Q: The target is the ribonuclease P protein component from a member of the Spirochaetia, and the binder is a minibinder.
Target sequence: MSSSYGYQEWSQSAESPSKQRTSCSQCFRSGIPQIISSIKRATLKGKNAFSELFARGRRYQARFTAIRALAVDDSESRFAFCVSRKTGNAVVRNRIRRKCRVSLEPLIPQMPPGWHIALFPNRAWTDLPPEKGTRELEWLLRKAGIQLVASPEKQPDT
Starting binder sequence: SARRERIFRRGLRRFNRALDRGDLAAAERAMRRMLRRMGVDVTDDEFNAFMRAVRNGEYADEDD

The two are predicted to dock like this:
């Protein structure tokens, strides 16, 4: 269980932290701590949870990415990034993992609770523009039956 | 679904025990057997990506 309903507390005052974008300026100065914090809280934790996701999740395939998605009893939705050794060496795999995370970031605030998702990006992510990656991931999530809550302003989580 | 739950729990226990003793070949066999018995269709790429993530502890960690 996520240690804080801090995400819930974030939306408590306005269902979104829209009062001020102070987090963005701090994020910019300190290497994007707001984005890093969101990724940490949206990261799938635990070998057993990951094994369950792999064994029980439904698979969906797109051009550059496969996912496995599993509906779970979790107050959050969480993601794991799985890059095969076939895609390249460790440097290439880490780069692909990072690019995939960047493309996912705009979708995290739109996620309903209760989903665990493993992403399997292929090597084409090395050249994929972030916005194309985001569109593919959004399509996959919707294909999995995940009802993304439209962000009213599409504010970047930079 | 009770049947699939039992298969999953037994398979996971065998998988974790093999990992705990460092027997990666046995862990891989346990996971493949569990997936087969549960009727889970996986590609070799997906399976290898999963095993690498588990082996390297890449499923929850990030460096600041």
Which surface of the target does the binder cover?

A: Mainly one target helix, from K47 to R56, where F50, F54 and A55 offer greasy patches. Around it lie strand residues R59, R68, C82 and F120, the S84–R85 stretch and, further out, R97. The surface is therefore part hydrophobic and strongly basic. The structures are computed models, and each change in binding reflects how a structure prediction model scores that variant's interface; nothing here is measured.

Q: Take F8Q first. F8 sits on the binder's helix 1 and packs against target E52, A55 and R56. Suppose F8Q were present. Would this binder become a poorer binder of the target?

A: Yes, a poorer one, by prediction. The model finds no dependable placement for Q8, so its contacts can't be read. Probably a polar side chain is a weak replacement for an aromatic ring here. The template stays as it was.

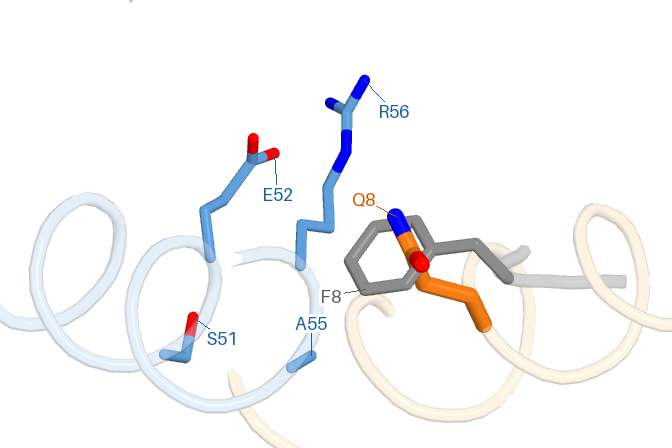
Close-up of F8Q, with the old side chain in gray, the new one in orange and target residues S51, E52, A55 and R56 in blue. The close-ups each come from a single predicted structure, whose polar contacts are dashed; the description keeps to bonds found in a majority of the models.

Q: Next is V40F. V40 is in the loop between helices 2 and 3 and touches target A55. If V40F were made, would binding to the target suffer?

A: Yes, predicted binding would suffer badly. The mutant's pose is not reliable enough to say what F40 touches. A likely reason is size: the ring is much larger than valine's side chain. The template is unchanged.

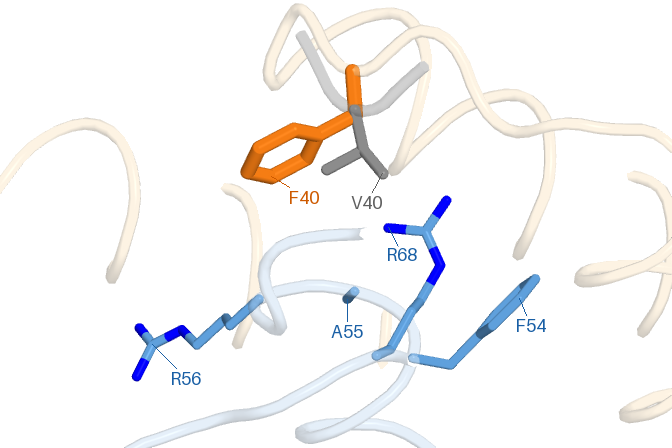
Close-up of V40F, laid onto the earlier design's pose, with target residues F54, A55, R56 and R68.

Q: On helix 3, F47 packs against target F54. Could you check for me whether F47M gives the target a stronger partner than the template?

A: Yes, a stronger partner, according to the prediction. M47 still packs on F54. Elsewhere, binder M31 now reaches F54 and E58 packs on R97, while D64 loses its salt bridge with K40. Methionine is hydrophobic too, but slimmer, which may let the surroundings settle closer. F47M joins the template.

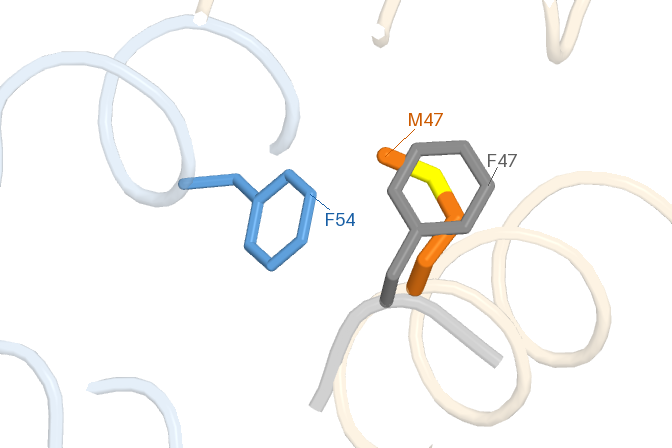
Close-up of F47M, with the old binder laid onto the new pose, beside target residue F54.

Q: Back on helix 1, L12 packs against target N48. Does L12T favour binding or disfavour it?

A: Neither, it seems; the mutant is predicted to bind about as well. T12 hardly reaches N48. Binder N16 picks up packing on K47, whereas V54 loses its own. Leucine's extra bulk appears to matter little beside a polar asparagine. The change is not kept.

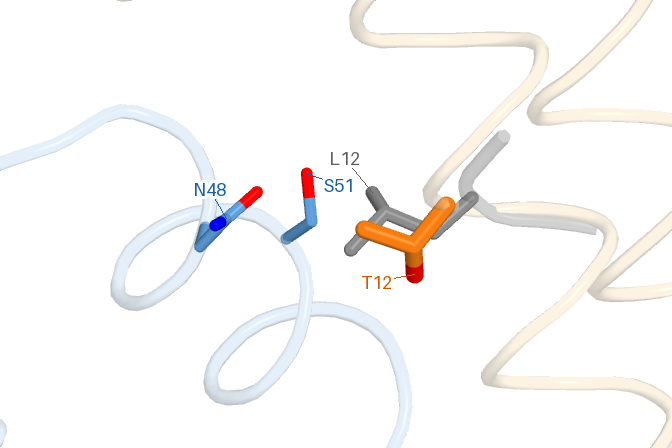
Close-up of L12T, with target residues N48 and S51.

Q: E46, on helix 3, packs on target F54, R59 and F120 and forms salt bridges with R59 and R68. How should the E46R mutant be ranked against the template in binding the target?

A: Far below the template, by prediction. The model gives no trustworthy position for R46. The plain inference is charge: arginine puts a positive group where the target already has two. The template keeps E46.

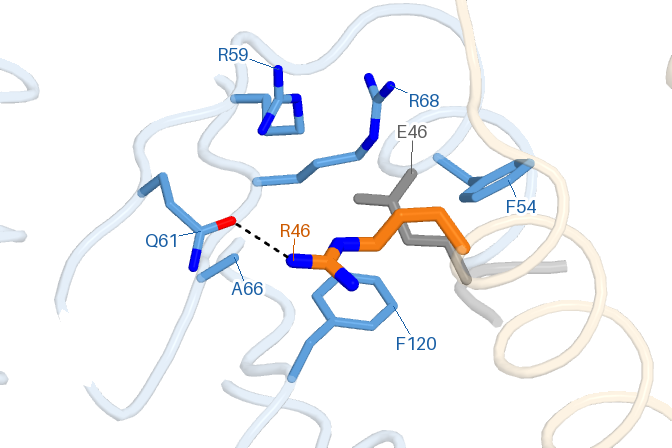
Close-up of E46R, with target residues F54, R59, Q61, A66, R68 and F120.

Q: E58 lies in the loop after helix 3, packing on target R97 and pairing with it in a salt bridge. Could E58A weaken the interaction with the target?

A: Yes, the prediction is that it weakens it. A58 makes no lasting contact with the target, and the binder's pose shifts. Alanine has no charge to offer R97, which probably accounts for at least part of the loss. E58 stays in the template.

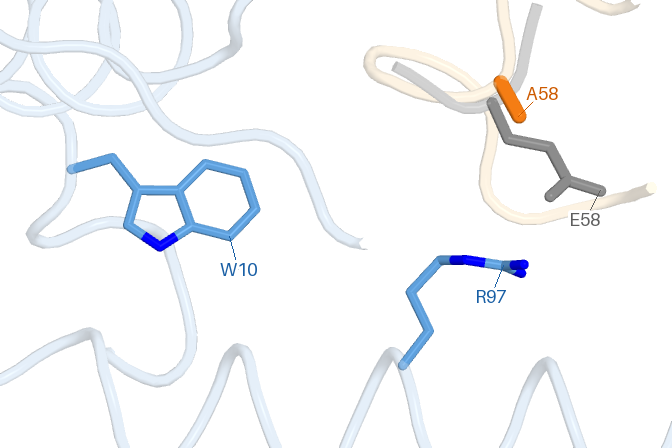
Close-up of E58A, with target residues W10 and R97.

Q: N48, on helix 3, only grazes target S84 and R85. Suppose N48D were present. Would this binder become a poorer binder of the target?

A: No, a better one, in the model's estimate. D48 packs on S84 and R85, forms a salt bridge with R85 and uses its side chain to hydrogen-bond with R85's backbone. The added negative charge likely suits this basic spot. N48D enters the template.

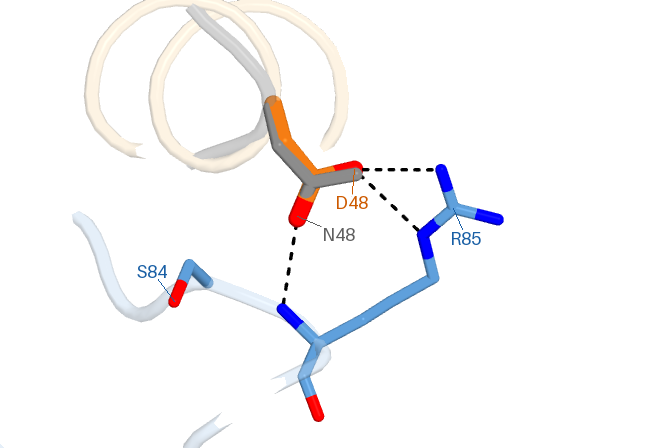
Close-up of N48D, with target residues S84 and R85.

Q: Binder F50, on helix 3, packs on the target's own F50 and on S51 and F54. If F50Y were made, would binding to the target suffer?

A: No, predicted binding would hold steady. Y50 keeps all that packing and adds a hydrogen bond to S51, but D48 loses its salt bridge with R85. Those two effects may offset each other. The template keeps F50.

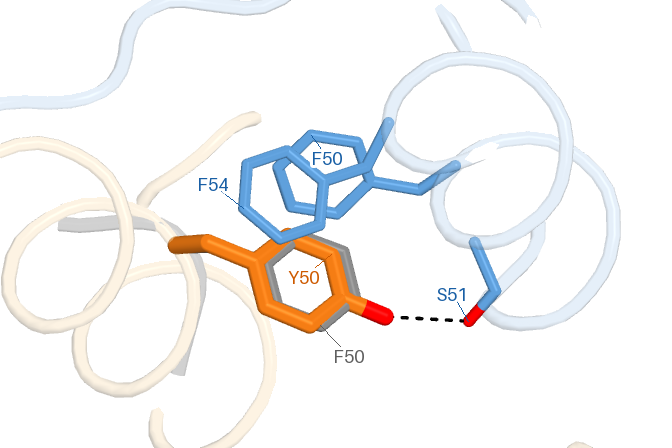
Close-up of F50Y, with target residues F50, S51 and F54.

Q: R52, also on helix 3, packs on target R85, with its positive charge close to both R85 and R93. Could you check for me whether R52E gives the target a stronger partner than the template?

A: Yes, a stronger partner is predicted. E52 still packs on R85 and now has salt bridges with R85 and R93, so repulsion has probably given way to attraction. The pose shifts as well: D48 gains a hydrogen bond to S84 but loses its packing there, V54 leaves K47, and D61 loses a salt bridge with R101. R52E becomes part of the template.

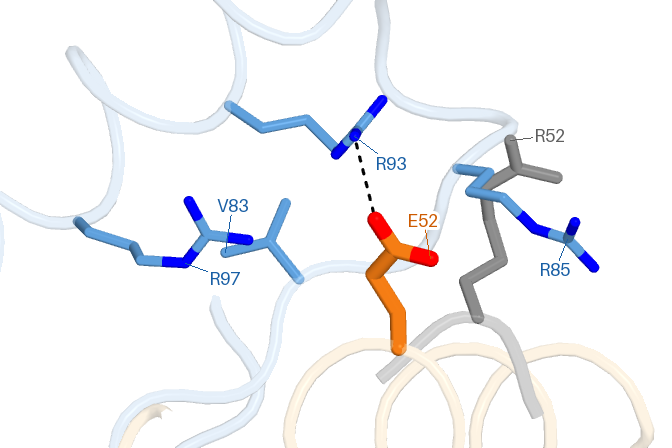
Close-up of R52E, with target residues V83, R85, R93 and R97.

Q: E62, in the loop near the binder's C-terminus, packs on target K45. Does E62D favour binding or disfavour it?

A: Neither, it seems; the prediction is level. D62 gives up the packing on K45, and its side chain hydrogen-bonds to the backbone of G46 instead. The negative charge is retained, which may be why so little changes. The template keeps E62.

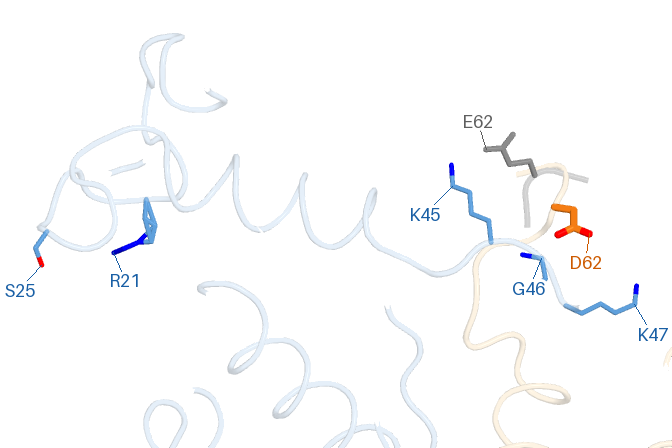
Close-up of E62D, with target residues R21, S25, K45, G46 and K47.

Q: Y59, in the same loop, packs on target G46, K47 and F50. How should the Y59F mutant be ranked against the template in binding the target?

A: Below the template, by prediction. F59 holds on to F50 but no longer packs on G46 or K47. The two side chains differ only by a hydroxyl, so that group seems to help, although the model shows it making no hydrogen bond to the target. Y59 remains.

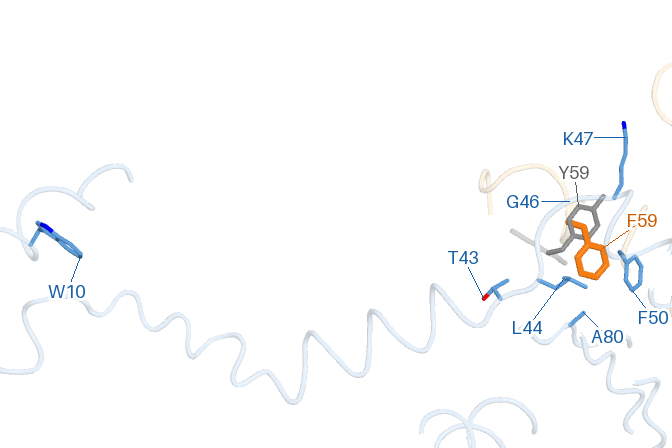
Close-up of Y59F, with target residues W10, T43, L44, G46, K47, F50 and A80.

Q: A49, on helix 3, packs on target C82, V83, S84 and F120. Could A49L weaken the interaction with the target?

A: Yes, and the predicted loss is large. No reliable pose emerges for L49. With four target residues already against the small alanine, leucine is probably too big. The template keeps A49.

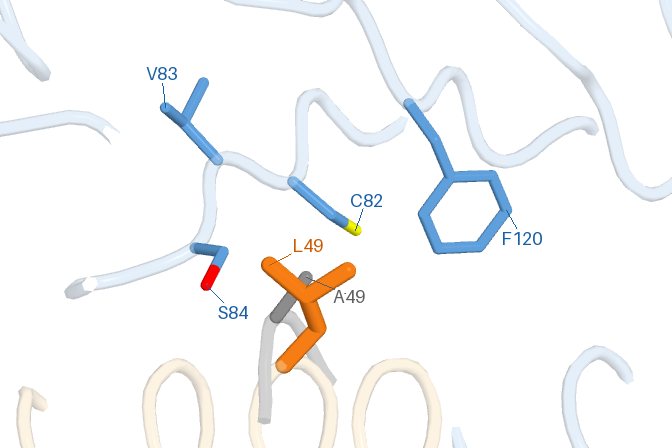
Close-up of A49L, with target residues C82, V83, S84 and F120.

Q: Return to E46, which in the present template packs on target F54 and F120 and pairs with R59 and R68. Suppose E46H were present. Would this binder become a poorer binder of the target?

A: No, about as good as before, on the model's reckoning. H46 packs on R59 and F120, but both salt bridges and the F54 contact are gone. The contacts don't explain why that costs so little. E46 stays.

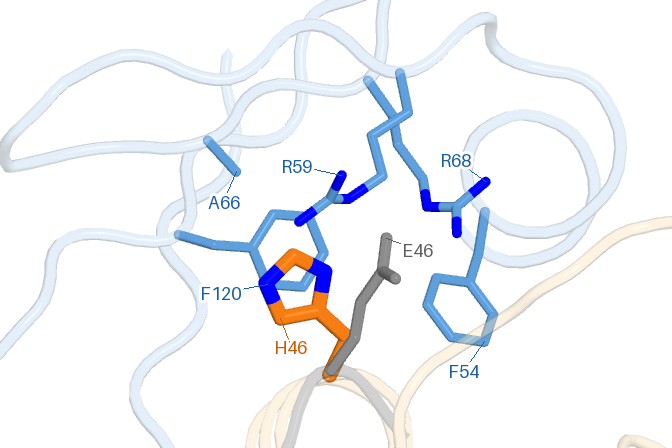
Close-up of E46H, with target residues F54, R59, A66, R68 and F120.

Q: E52 now packs on target R85 and has salt bridges with R85 and R93. If E52D were made, would binding to the target suffer?

A: No, it is expected to hold steady. D52 still packs on R85, while its salt bridges are now with R93 and R97. Either acid seems able to find a partner among these arginines. The template keeps E52.

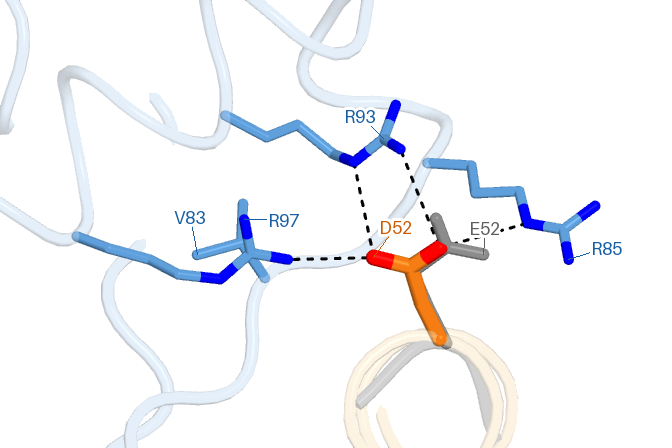
Close-up of E52D, with target residues V83, R85, R93 and R97.

Q: L19, towards the end of helix 1, packs on target K47. Could you check for me whether L19F gives the target a stronger partner than the template?

A: No, an equivalent one, by prediction. F19 packs on K47 too, and binder F15, N16 and V54 all gain contacts with that lysine. Why these bring no benefit is not clear from the model. L19 stays.

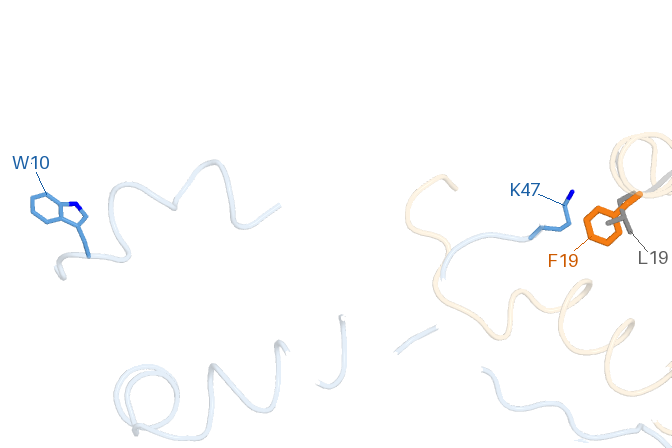
Close-up of L19F, with target residues W10 and K47.

Q: E5, near the start of helix 1, forms a salt bridge with target R56. Does E5L favour binding or disfavour it?

A: Neither, it seems, as modelled. L5 makes no lasting contact with the target, and F8 stops packing on R56. This salt bridge therefore looks dispensable. The template keeps E5.

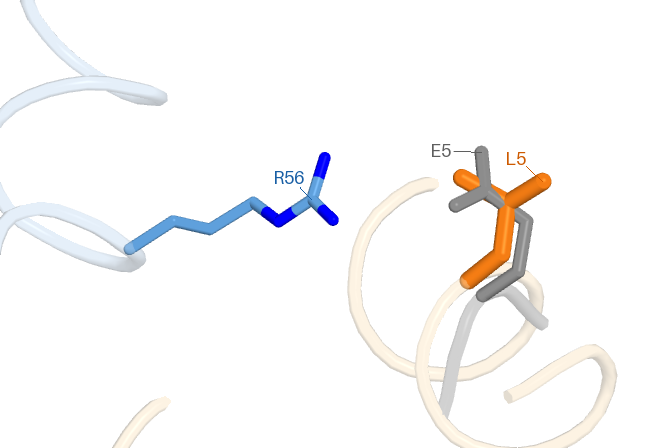
Close-up of E5L, with target residue R56.

Q: One more at E46, with the same packing and salt bridges as before. How should the E46W mutant be ranked against the template in binding the target?

A: Far below the template, by prediction. W46 packs widely, on F54, R59, A66, R68 and F120, but the salt bridges are gone, and D41 loses its backbone hydrogen bond to R68. Tryptophan's bulk may disturb the neighbouring loop. The template stands.

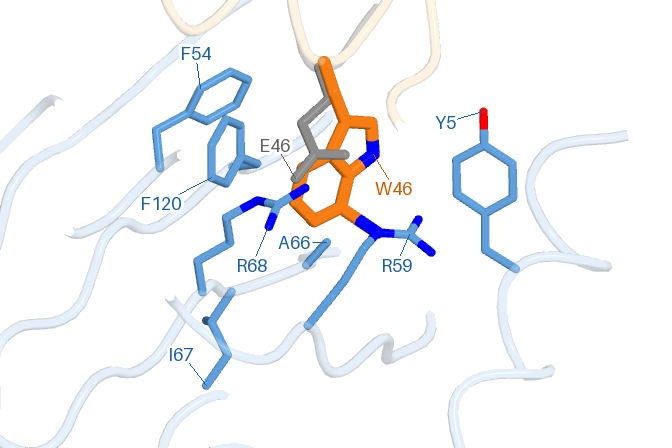
Close-up of E46W, with target residues Y5, F54, R59, A66, I67, R68 and F120.

Q: Which design is the overall best, then, and what does this target want from a binder?

A: The best is the template carrying F47M, N48D and R52E, predicted to bind far better than the starting design.
Final binder sequence: SARRERIFRRGLRRFNRALDRGDLAAAERAMRRMLRRMGVDVTDDEMDAFMEAVRNGEYADEDD

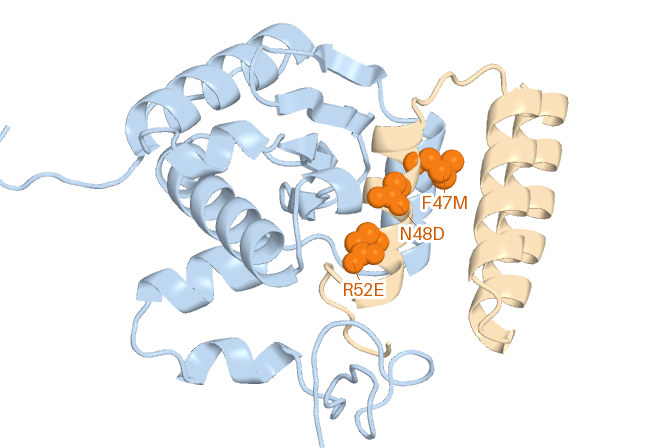
The whole final complex, with the target in pale blue, the binder in pale orange and the side chains that differ from the start as orange spheres.

The predictions favour a binder whose helix 3 carries much of the interface. Acids suit its basic side: aspartate at 48 facing R85, and glutamate or aspartate at 52 among R85, R93 and R97. In the loop beyond, E58 answers R97. At 46, glutamate works and histidine is tolerated, but arginine and tryptophan are to be avoided.

Against the greasy helix, the predictions favour phenylalanine over glutamine at 8, methionine over phenylalanine at 47, and tyrosine over phenylalanine at 59. Position 50 accepts either aromatic. Where space seems short, side chains should stay small: valine rather than phenylalanine at 40, alanine rather than leucine at 49.

Not every contact matters equally. The swaps tried at 5, 12, 19 and 62 leave predicted binding about level, so a salt bridge or extra packing is no guarantee of a gain.